# Mutating a minibinder against MmcQ

Target, the MmcQ protein from Pseudomonadota (possibly one domain of it): MKREALFAAVFEKYQVEPDYPWDKFKDYAVLRHRYKRKWFGVVLSISGAKLGLESDEIVDIVNVKVMPSAVGSLRMQPGILPGYHMNKEHWITVLLDKVPDEDILGLLDESFSLTR

Starting minibinder, 72 residues: GIDPIVSIRAYAKEDEKDNGLNIYYLVKTKSGEELLLGDDEFDAYYKEAPKNQDYDELDDLWNEALENVEIQ

Predicted complex (target, then binder):
């Protein structure tokens, strides 16, 4: 799933646009609830080396909140990593080009519900 | 450690090697402990230290810290 397609799906489903709280780091986008401003996703373009991948090419990820009891099992799936720059007890990192689109959107939906 | 985290400040340094950010945290606990932790160290402290940490409160502290990160 491309980063731009993710943002389009987010706007269509949740009526929100990405927020960029870090002026110097435009690759860091935050998905916030419209009303309460809580984060339900963090979208980054980052070197795979920072994630412990074999390649240092830039990859697109989304960090999403999950139930703590599900973190261990989710991190065993291909394309799912410990939450980068997030509380790893509650957040996972999802590689947008390695996880099926429907699974990405389902995880994002759960994150939206957990952060309401 | 049994103490909840009550304060988080974040600092970022640009990593010349990886073209990314290295983020580290100054964490303060309810008992007054102050710890300077890298990303992996903060994860380890969280798993071992906070017994009765409110996760919603922790998320708010963490997100606020990242929004106010000091670039070094």
């Amino acid at each position: 799933m491309k980063r731009e397609a993710l943002f389009a799906a987010v706007f269509e489903k949740y009526q929100v646009e990405p927020d960029y709280p870090w002026d110097k780091f435009k690759d860091y986008a935050v998905l916030r609830h419209r009303y309460k401003r809580k984060w339900f996703g963090v979208v980054l373009s980052i070197s795979g080396a920072k994630l412990g991948l074999e390649s240092d090419e830039i990859v697109d990820i989304v960090n999403v909140k999950v139930m703590p009891s599900a973190v261990g099992s989710l991190r065993m799936q291909p394309g799912i990593l410990p939450g980068y720059h997030m509380n790893k007890e509650h957040w996972i990192t999802v590689l947008l080009d390695k996880v099926p689109d429907e699974d990405i959107l389902g995880l994002l939906d759960e994150s939206f519900s957990l952060t309401r | 450690g049994i103490d909840p985290i009550v304060s988080i400040r974040a600092y970022a340094k640009e990593d010349e090697k990886d073209n990314g950010l290295n983020i580290y945290y100054l964490v303060k606990t309810k008992s007054g402990e102050e710890l300077l932790l890298g990303d992996d160290e903060f994860d380890a402290y969280y798993k071992e230290a906070p017994k009765n940490q409110d996760y919603d409160e922790l998320d708010d502290l963490w997100n606020e810290a990242l929004e106010n990160v000091e670039i070094q």

The modelled site on MmcQ consisted mostly of loops. It mixed aromatic residues (Trp22, Phe25, Tyr28, Trp39, Trp91) with basic ones (Arg32, Lys38, Lys50, Lys65) and included the loop from Tyr84 to His90. All structures and outcomes here were computed, and none rests on a binding measurement.

Each variant was compared with the reference, the best design up to that point. Mutated residues always belong to the binder.

## Asp18 to Ala, Ile23 to Gln, Tyr46 to Arg, Glu67 to Asp

These mutations fell in a loop, strand 2 and both helices of the starting design, which had no reliable placement from which to read contacts. The variant ranked lower and was dropped. It could not be placed either, so contacts offered no explanation.

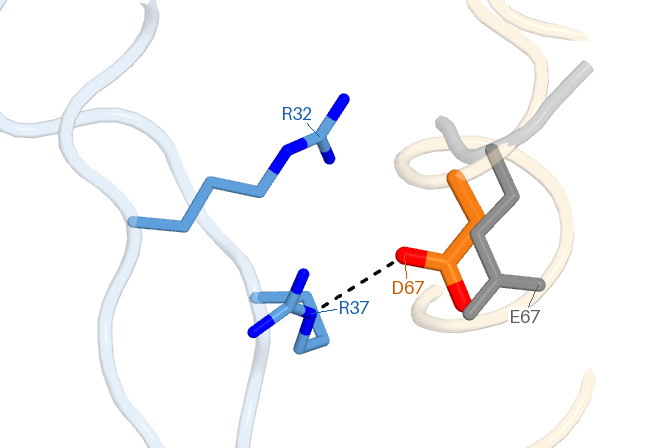
Glu67 to Asp near target Arg32 and Arg37, with the old binder laid onto the new pose (old side chain gray, new orange, target residues blue). The close-ups each come from a single predicted structure, whose polar contacts are dashed; the text follows the consensus of the predictions, so the two can differ.

## Asn19 to Pro, Leu21 to Pro

Prolines replaced loop residue Asn19 and Leu21 of strand 2, neither of which had an assignable partner. Computed binding was essentially unchanged, and the starting design remained the reference. Proline restricts the backbone, but this pair left the pose unresolved.

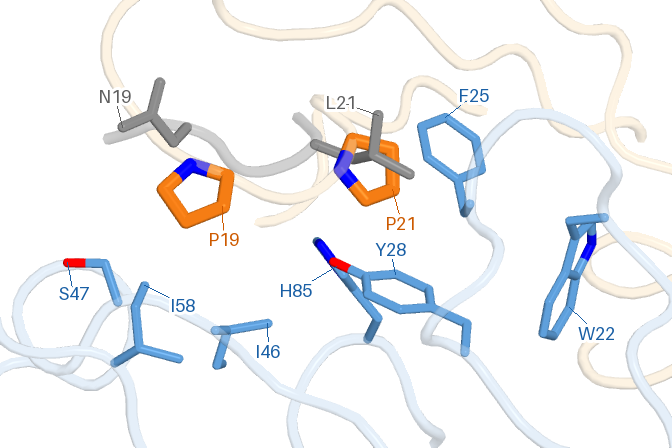
Leu21 to Pro and Asn19 to Pro, with target residues including Phe25, Tyr28, Ser47 and Ile58.

## Asp18 to Tyr, Asn19 to Pro, Asp43 to Asn, Asn63 to His

Two loop residues and one in each helix changed, again with no known prior contacts. This variant was a better predicted binder and became the reference.

A defined interface appeared. Tyr18 lay against target Ser47, Ala49, Lys50 and Asp56, while Pro19 touched target Ile58 and shared a backbone hydrogen bond with Ser47. Asn43 hydrogen-bonded to the backbone of target Lys88, and His63 nestled among target Trp39, Met86 and Trp91. The new aromatic rings plausibly added packing surface, though no mutation was isolated.

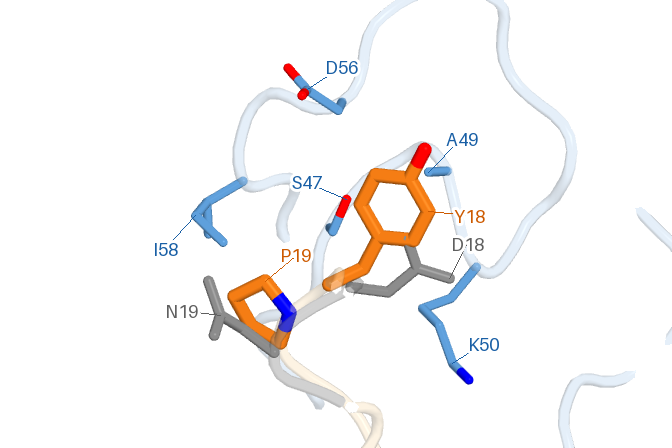
Asp18 to Tyr and Asn19 to Pro beside target Ser47, Ala49, Lys50, Asp56 and Ile58.

## Leu21 to Pro, Asp39 to Glu

Leu21 had rested on target Phe25 and Tyr28, with a backbone hydrogen bond to His85. Asp39, in helix 1, had formed a salt bridge with target Lys88. Computed binding went up, and both mutations were kept.

Glu39 retained the bridge and also hydrogen-bonded to the backbone and side chain of target His85, probably thanks to its extra methylene. Pro21 kept the aromatic contacts without the hydrogen bond. Some contacts elsewhere were lost, including binder Pro19's bond to target Ser47.

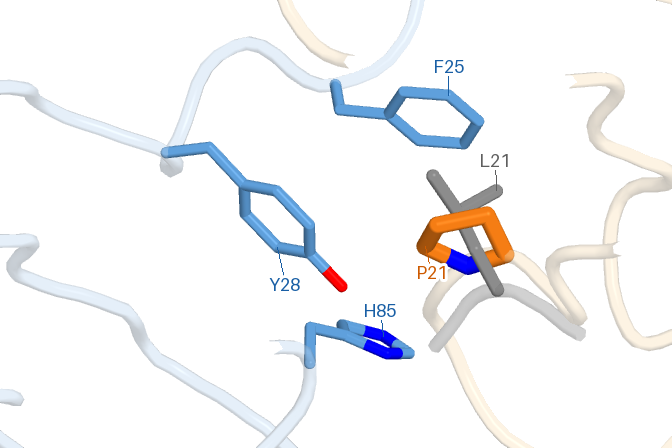
Leu21 to Pro beside target Phe25, Tyr28 and His85.

## Asn43 to Phe, Leu66 to Val, Glu67 to Lys

Asn43 had bonded to the backbone of target Lys88. In helix 2, Leu66 and Glu67 had both touched target Trp39, and Glu67 had paired with target Arg32. The variant was far inferior by the score and was discarded.

No dependable pose remained. A lysine facing Arg32 could have been repelled, but the bulkier Phe43 or the shorter, less helix-friendly Val66 could also have contributed.

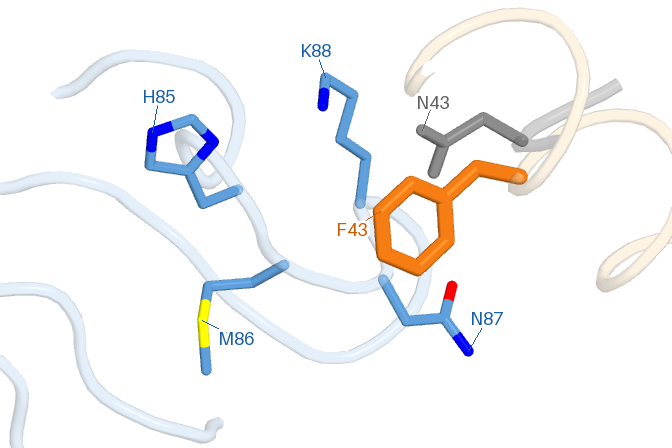
Asn43 to Phe near target His85, Met86, Asn87 and Lys88.

## Asp59 to Glu, Val69 to Met

Asp59, in helix 2, had made a salt bridge to target Lys65 and a hydrogen bond to Trp91. Loop residue Val69 had only grazed target Trp22. The pair ranked higher and was carried forward.

Glu59 preserved both polar interactions while packing against both partners, and Met69 reached across target Trp22 and Phe25. Binder Lys47 gained a salt bridge to target Glu89, although binder Asn43 and Tyr46 lost hydrogen bonds. Either longer side chain may have helped by filling empty space.

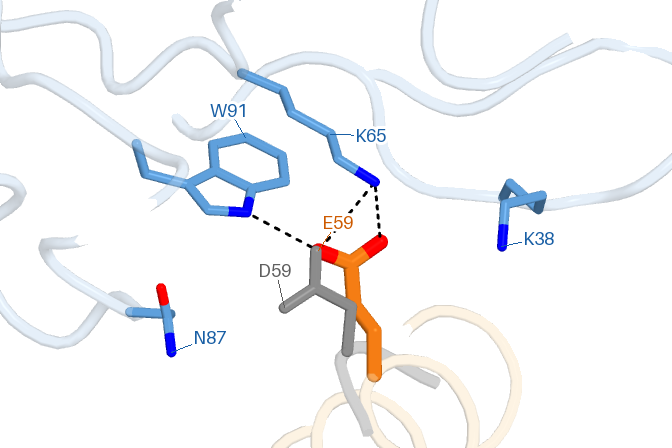
Asp59 to Glu among target Lys38, Lys65, Asn87 and Trp91.

## Asn22 to Gly, His63 to Met, Ile71 to Leu

Asn22 had brushed target Lys50, His63 had contacted target Trp39 and Trp91, and Ile71 had lain on target Lys24 and Phe25. The result was a poorer predicted binder, so the reference stood.

Met63 still met both tryptophans, but Leu71 lost Phe25 and Gly22 had no lasting partner. Reduced cover of Phe25, or a strand loosened by glycine, may explain the decline.

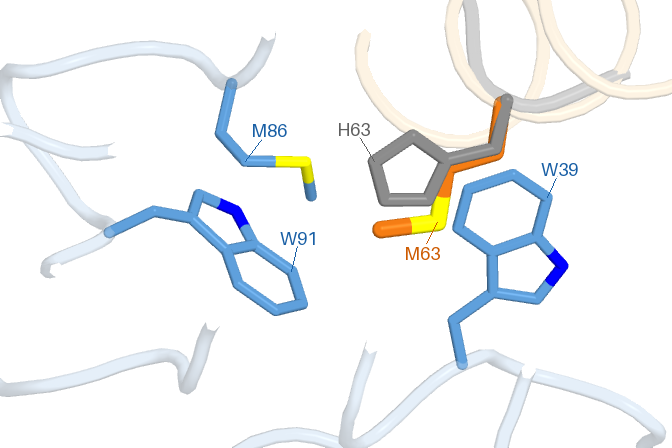
His63 to Met beside target Trp39, Met86 and Trp91.

## Pro21 to Leu

Pro21, seated on target Phe25 and Tyr28, reverted to leucine. The variant ranked about level with the reference, and proline stayed.

Leu21 touched the same rings and made a backbone hydrogen bond to Tyr28, amid gains and losses elsewhere. Either side chain seemed adequate, which suggested that the earlier gain alongside Pro21 owed more to Glu39.

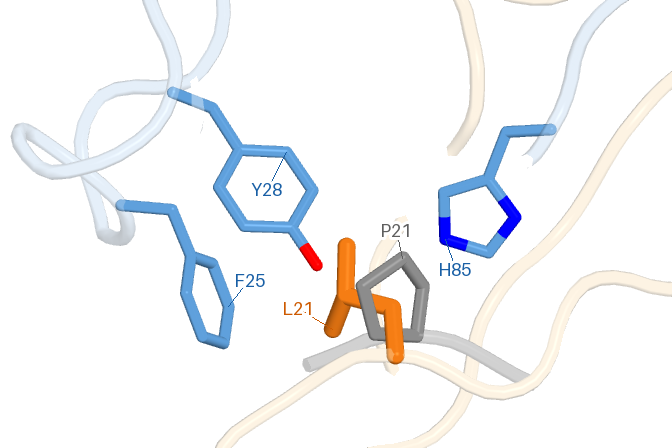
Pro21 to Leu with target Phe25, Tyr28 and His85.

## Ile23 to Gln, Glu67 to Ile

Ile23 had leaned on target His85. Glu67 had touched target Pro21 and bridged to Arg32, despite the nearby negative charge of target Asp19. Computed binding went down sharply, and neither mutation was kept.

Gln23 added a hydrogen bond to His85, while Ile67 packed against target Pro21 and Trp39 without the salt bridge. Losing that charge pair was a plausible cause, though a polar residue at position 23 may also have unsettled strand 2.

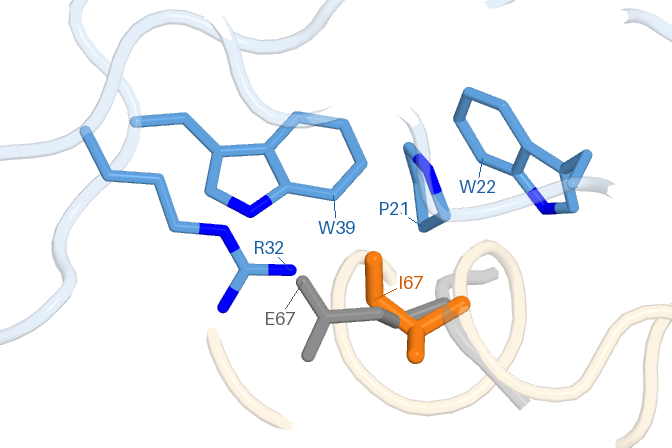
Glu67 to Ile near target Pro21, Trp22, Arg32 and Trp39.

## Gly20 to Val, Glu39 to Ser

Loop residue Gly20 had skimmed target Phe25, Tyr28 and Lys50, and Glu39 had hydrogen-bonded to target His85. This variant ranked lower and was set aside.

Val20 found target Ile46 and Lys50, but Ser39 held no persistent contact, and binder Glu14 slipped off target Phe25. Serine was probably too short to reach His85, and valine may have distorted the loop.

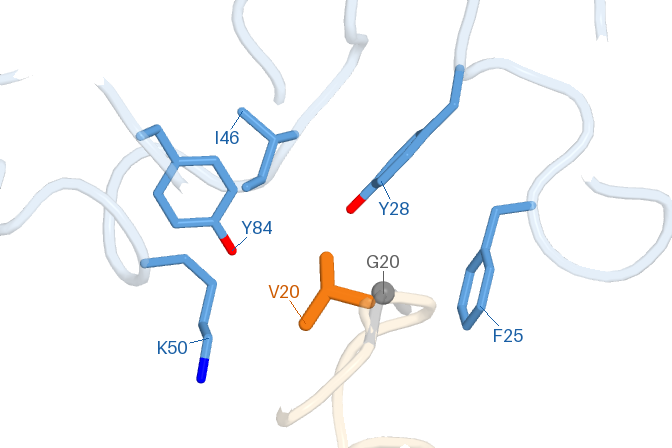
Gly20 to Val among target Phe25, Tyr28, Ile46, Lys50 and Tyr84.

## Glu14 to Asp, Tyr18 to Gln

Glu14, in strand 1, had contacted target Phe25, and Tyr18 had covered target Ser47, Ala49, Lys50 and Asp56. By the score the variant was inferior, leaving the reference in place.

Asp14 traded Phe25 for a salt bridge with target Lys24, while Gln18 scarcely reached Lys50. The new charge pair apparently did not repay the lost packing.

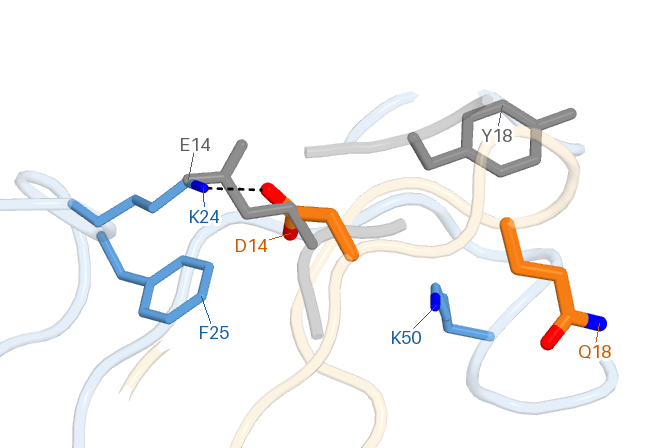
Tyr18 to Gln and Glu14 to Asp near target Lys24, Phe25 and Lys50, with the old binder laid onto the new pose.

## Glu59 to Lys

This mutation reversed the charge of the residue that bridged to target Lys65 and hydrogen-bonded to Trp91. It gave a far poorer predicted binder and was dropped.

The binder could no longer be placed reliably. Lysine cannot accept a hydrogen bond from tryptophan as a carboxylate does, and it was probably repelled by target Lys65 and nearby Lys38.

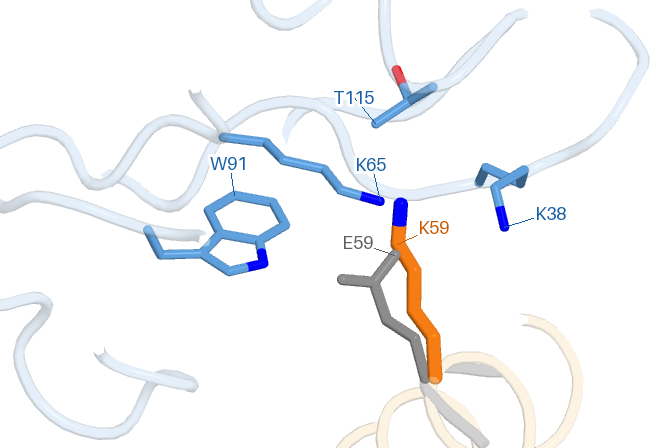
Glu59 to Lys near target Lys38, Lys65 and Trp91, with the variant laid onto the earlier design's pose.

## Glu14 to Asp, Glu59 to Leu

Glu14 had rested on target Phe25, and Glu59 had engaged target Lys65 and Trp91. The variant ranked far lower and was not retained.

The pose shifted, with Leu59 now against target Asn87 and Asp14 again paired with target Lys24. Binder Lys47 lost its bridge to target Glu89. Asp14 may have shared the blame, but together with the lysine result this suggested that position 59 needed a carboxylate.

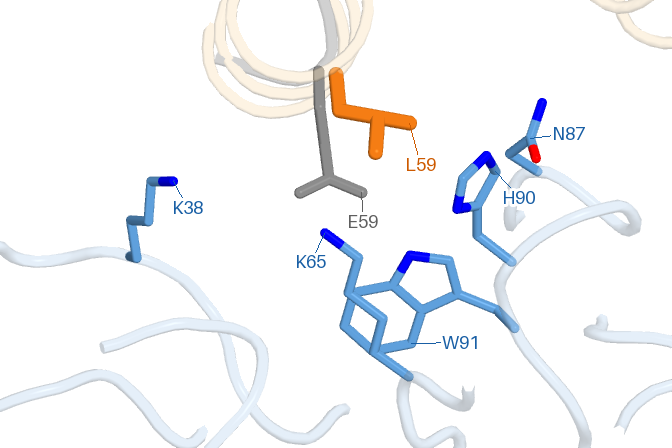
Glu59 to Leu among target Lys38, Lys65, Asn87, His90 and Trp91.

## Glu14 to Ile, Glu16 to Lys, Ile23 to Leu

Glu14 had touched target Phe25 and Ile23 had touched target His85, whereas loop residue Glu16 had no regular partner. The variant was superior by the score and became the reference.

Ile14 and Leu23 kept the same partners, Lys16 gained none, and binder Asp56 lost its bridge to target Lys65. The contacts did not explain the gain, although nonpolar isoleucine may suit a phenyl ring better than glutamate does.

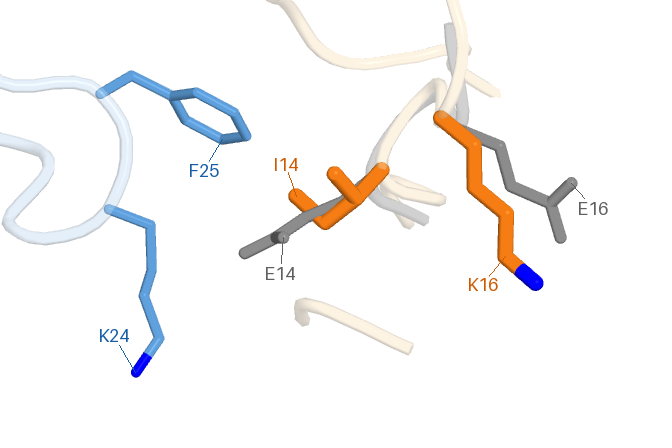
Glu14 to Ile and Glu16 to Lys, with target Lys24 and Phe25.

## Ile14 to Phe, Asp15 to Tyr, Pro21 to Gly

Ile14 and Pro21 had shared target Phe25, with Pro21 also on Tyr28, and Asp15 had formed a salt bridge with target Lys50. Computed binding went down steeply, and all three mutations were discarded.

The pose became uncertain. Crowding by two large rings, the missing charge pair and a more flexible strand were all possible causes that this variant could not separate.

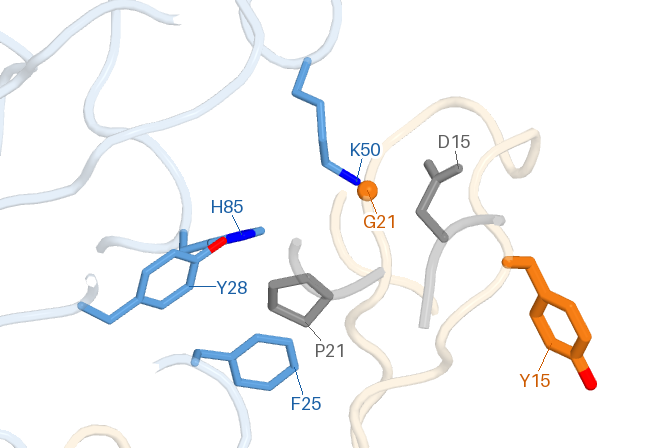
Pro21 to Gly and Asp15 to Tyr near target Phe25, Tyr28, Lys50 and His85, with the variant laid onto the earlier design's pose.

## Tyr46 to Val

Tyr46, in helix 1, had lain against target Asn87. With valine there the design ranked higher, and the mutation was kept.

Val46 made only glancing contact with Asn87, but binder Glu39 and Asn43 regained hydrogen bonds to the backbone of target His85 and Lys88, respectively. The smaller side chain probably let the helix settle against this target loop.

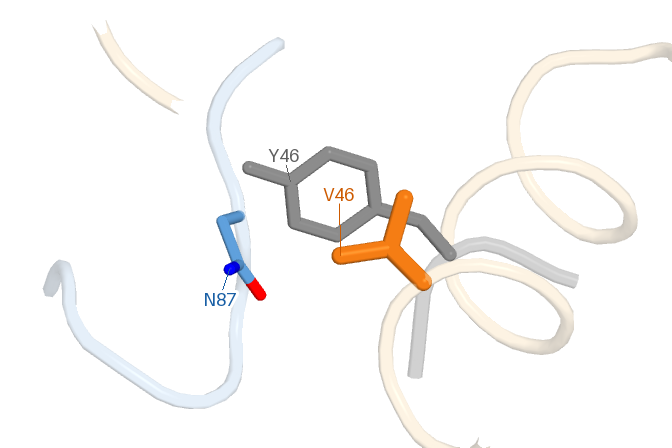
Tyr46 to Val beside target Asn87.

## The resulting design

The Val46 variant was the best overall, a far better predicted binder than the start, with a confidently modelled interface. It carried the new residues Ile14, Lys16, Tyr18, Pro19, Pro21, Leu23, Glu39, Asn43, Val46, Glu59, His63 and Met69.

Final sequence: GIDPIVSIRAYAKIDKKYPGPNLYYLVKTKSGEELLLGEDEFNAYVKEAPKNQDYDELEDLWHEALENMEIQ

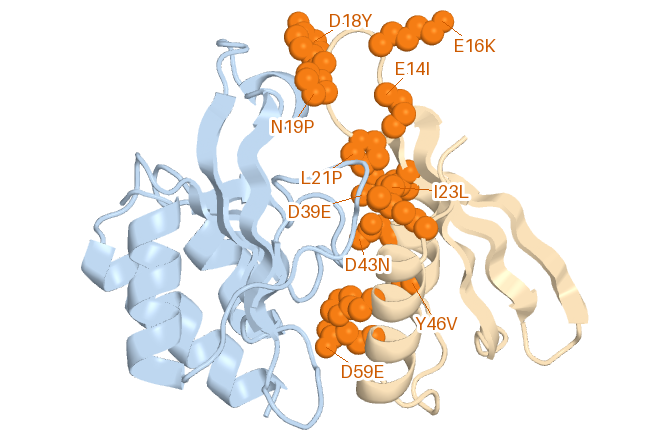
The whole final complex, with the target pale blue, the binder pale orange and side chains that differ from the start as orange spheres.

## What MmcQ wants from a binder

The predictions favored acidic side chains facing the target's basic residues. The evidence was clearest for binder Glu59 at target Lys65 and Trp91, and less direct for Glu67 at target Arg32. Binder Asp15 and Asp60 added bridges to target Lys50 and Lys38.

They also favored rings and nonpolar side chains over the target's aromatics, mostly on evidence from combined mutations. Binder Ile14, Pro21 (or leucine), Met69 and Ile71 gathered around target Phe25, while binder His63 and Leu66 covered target Trp39. Binder Tyr18 supplied a broad ring near target Lys50. Along the target's His85 to Lys88 loop, the preferred binder residues were hydrogen-bonding Glu39 and Asn43 with a compact Val46.

The predictions argued against lysine or leucine at position 59 and a bulky tyrosine at 46. They also disfavored combinations that removed the acid at 67, cut back Tyr18 or Glu39, or put glycine into strand 2.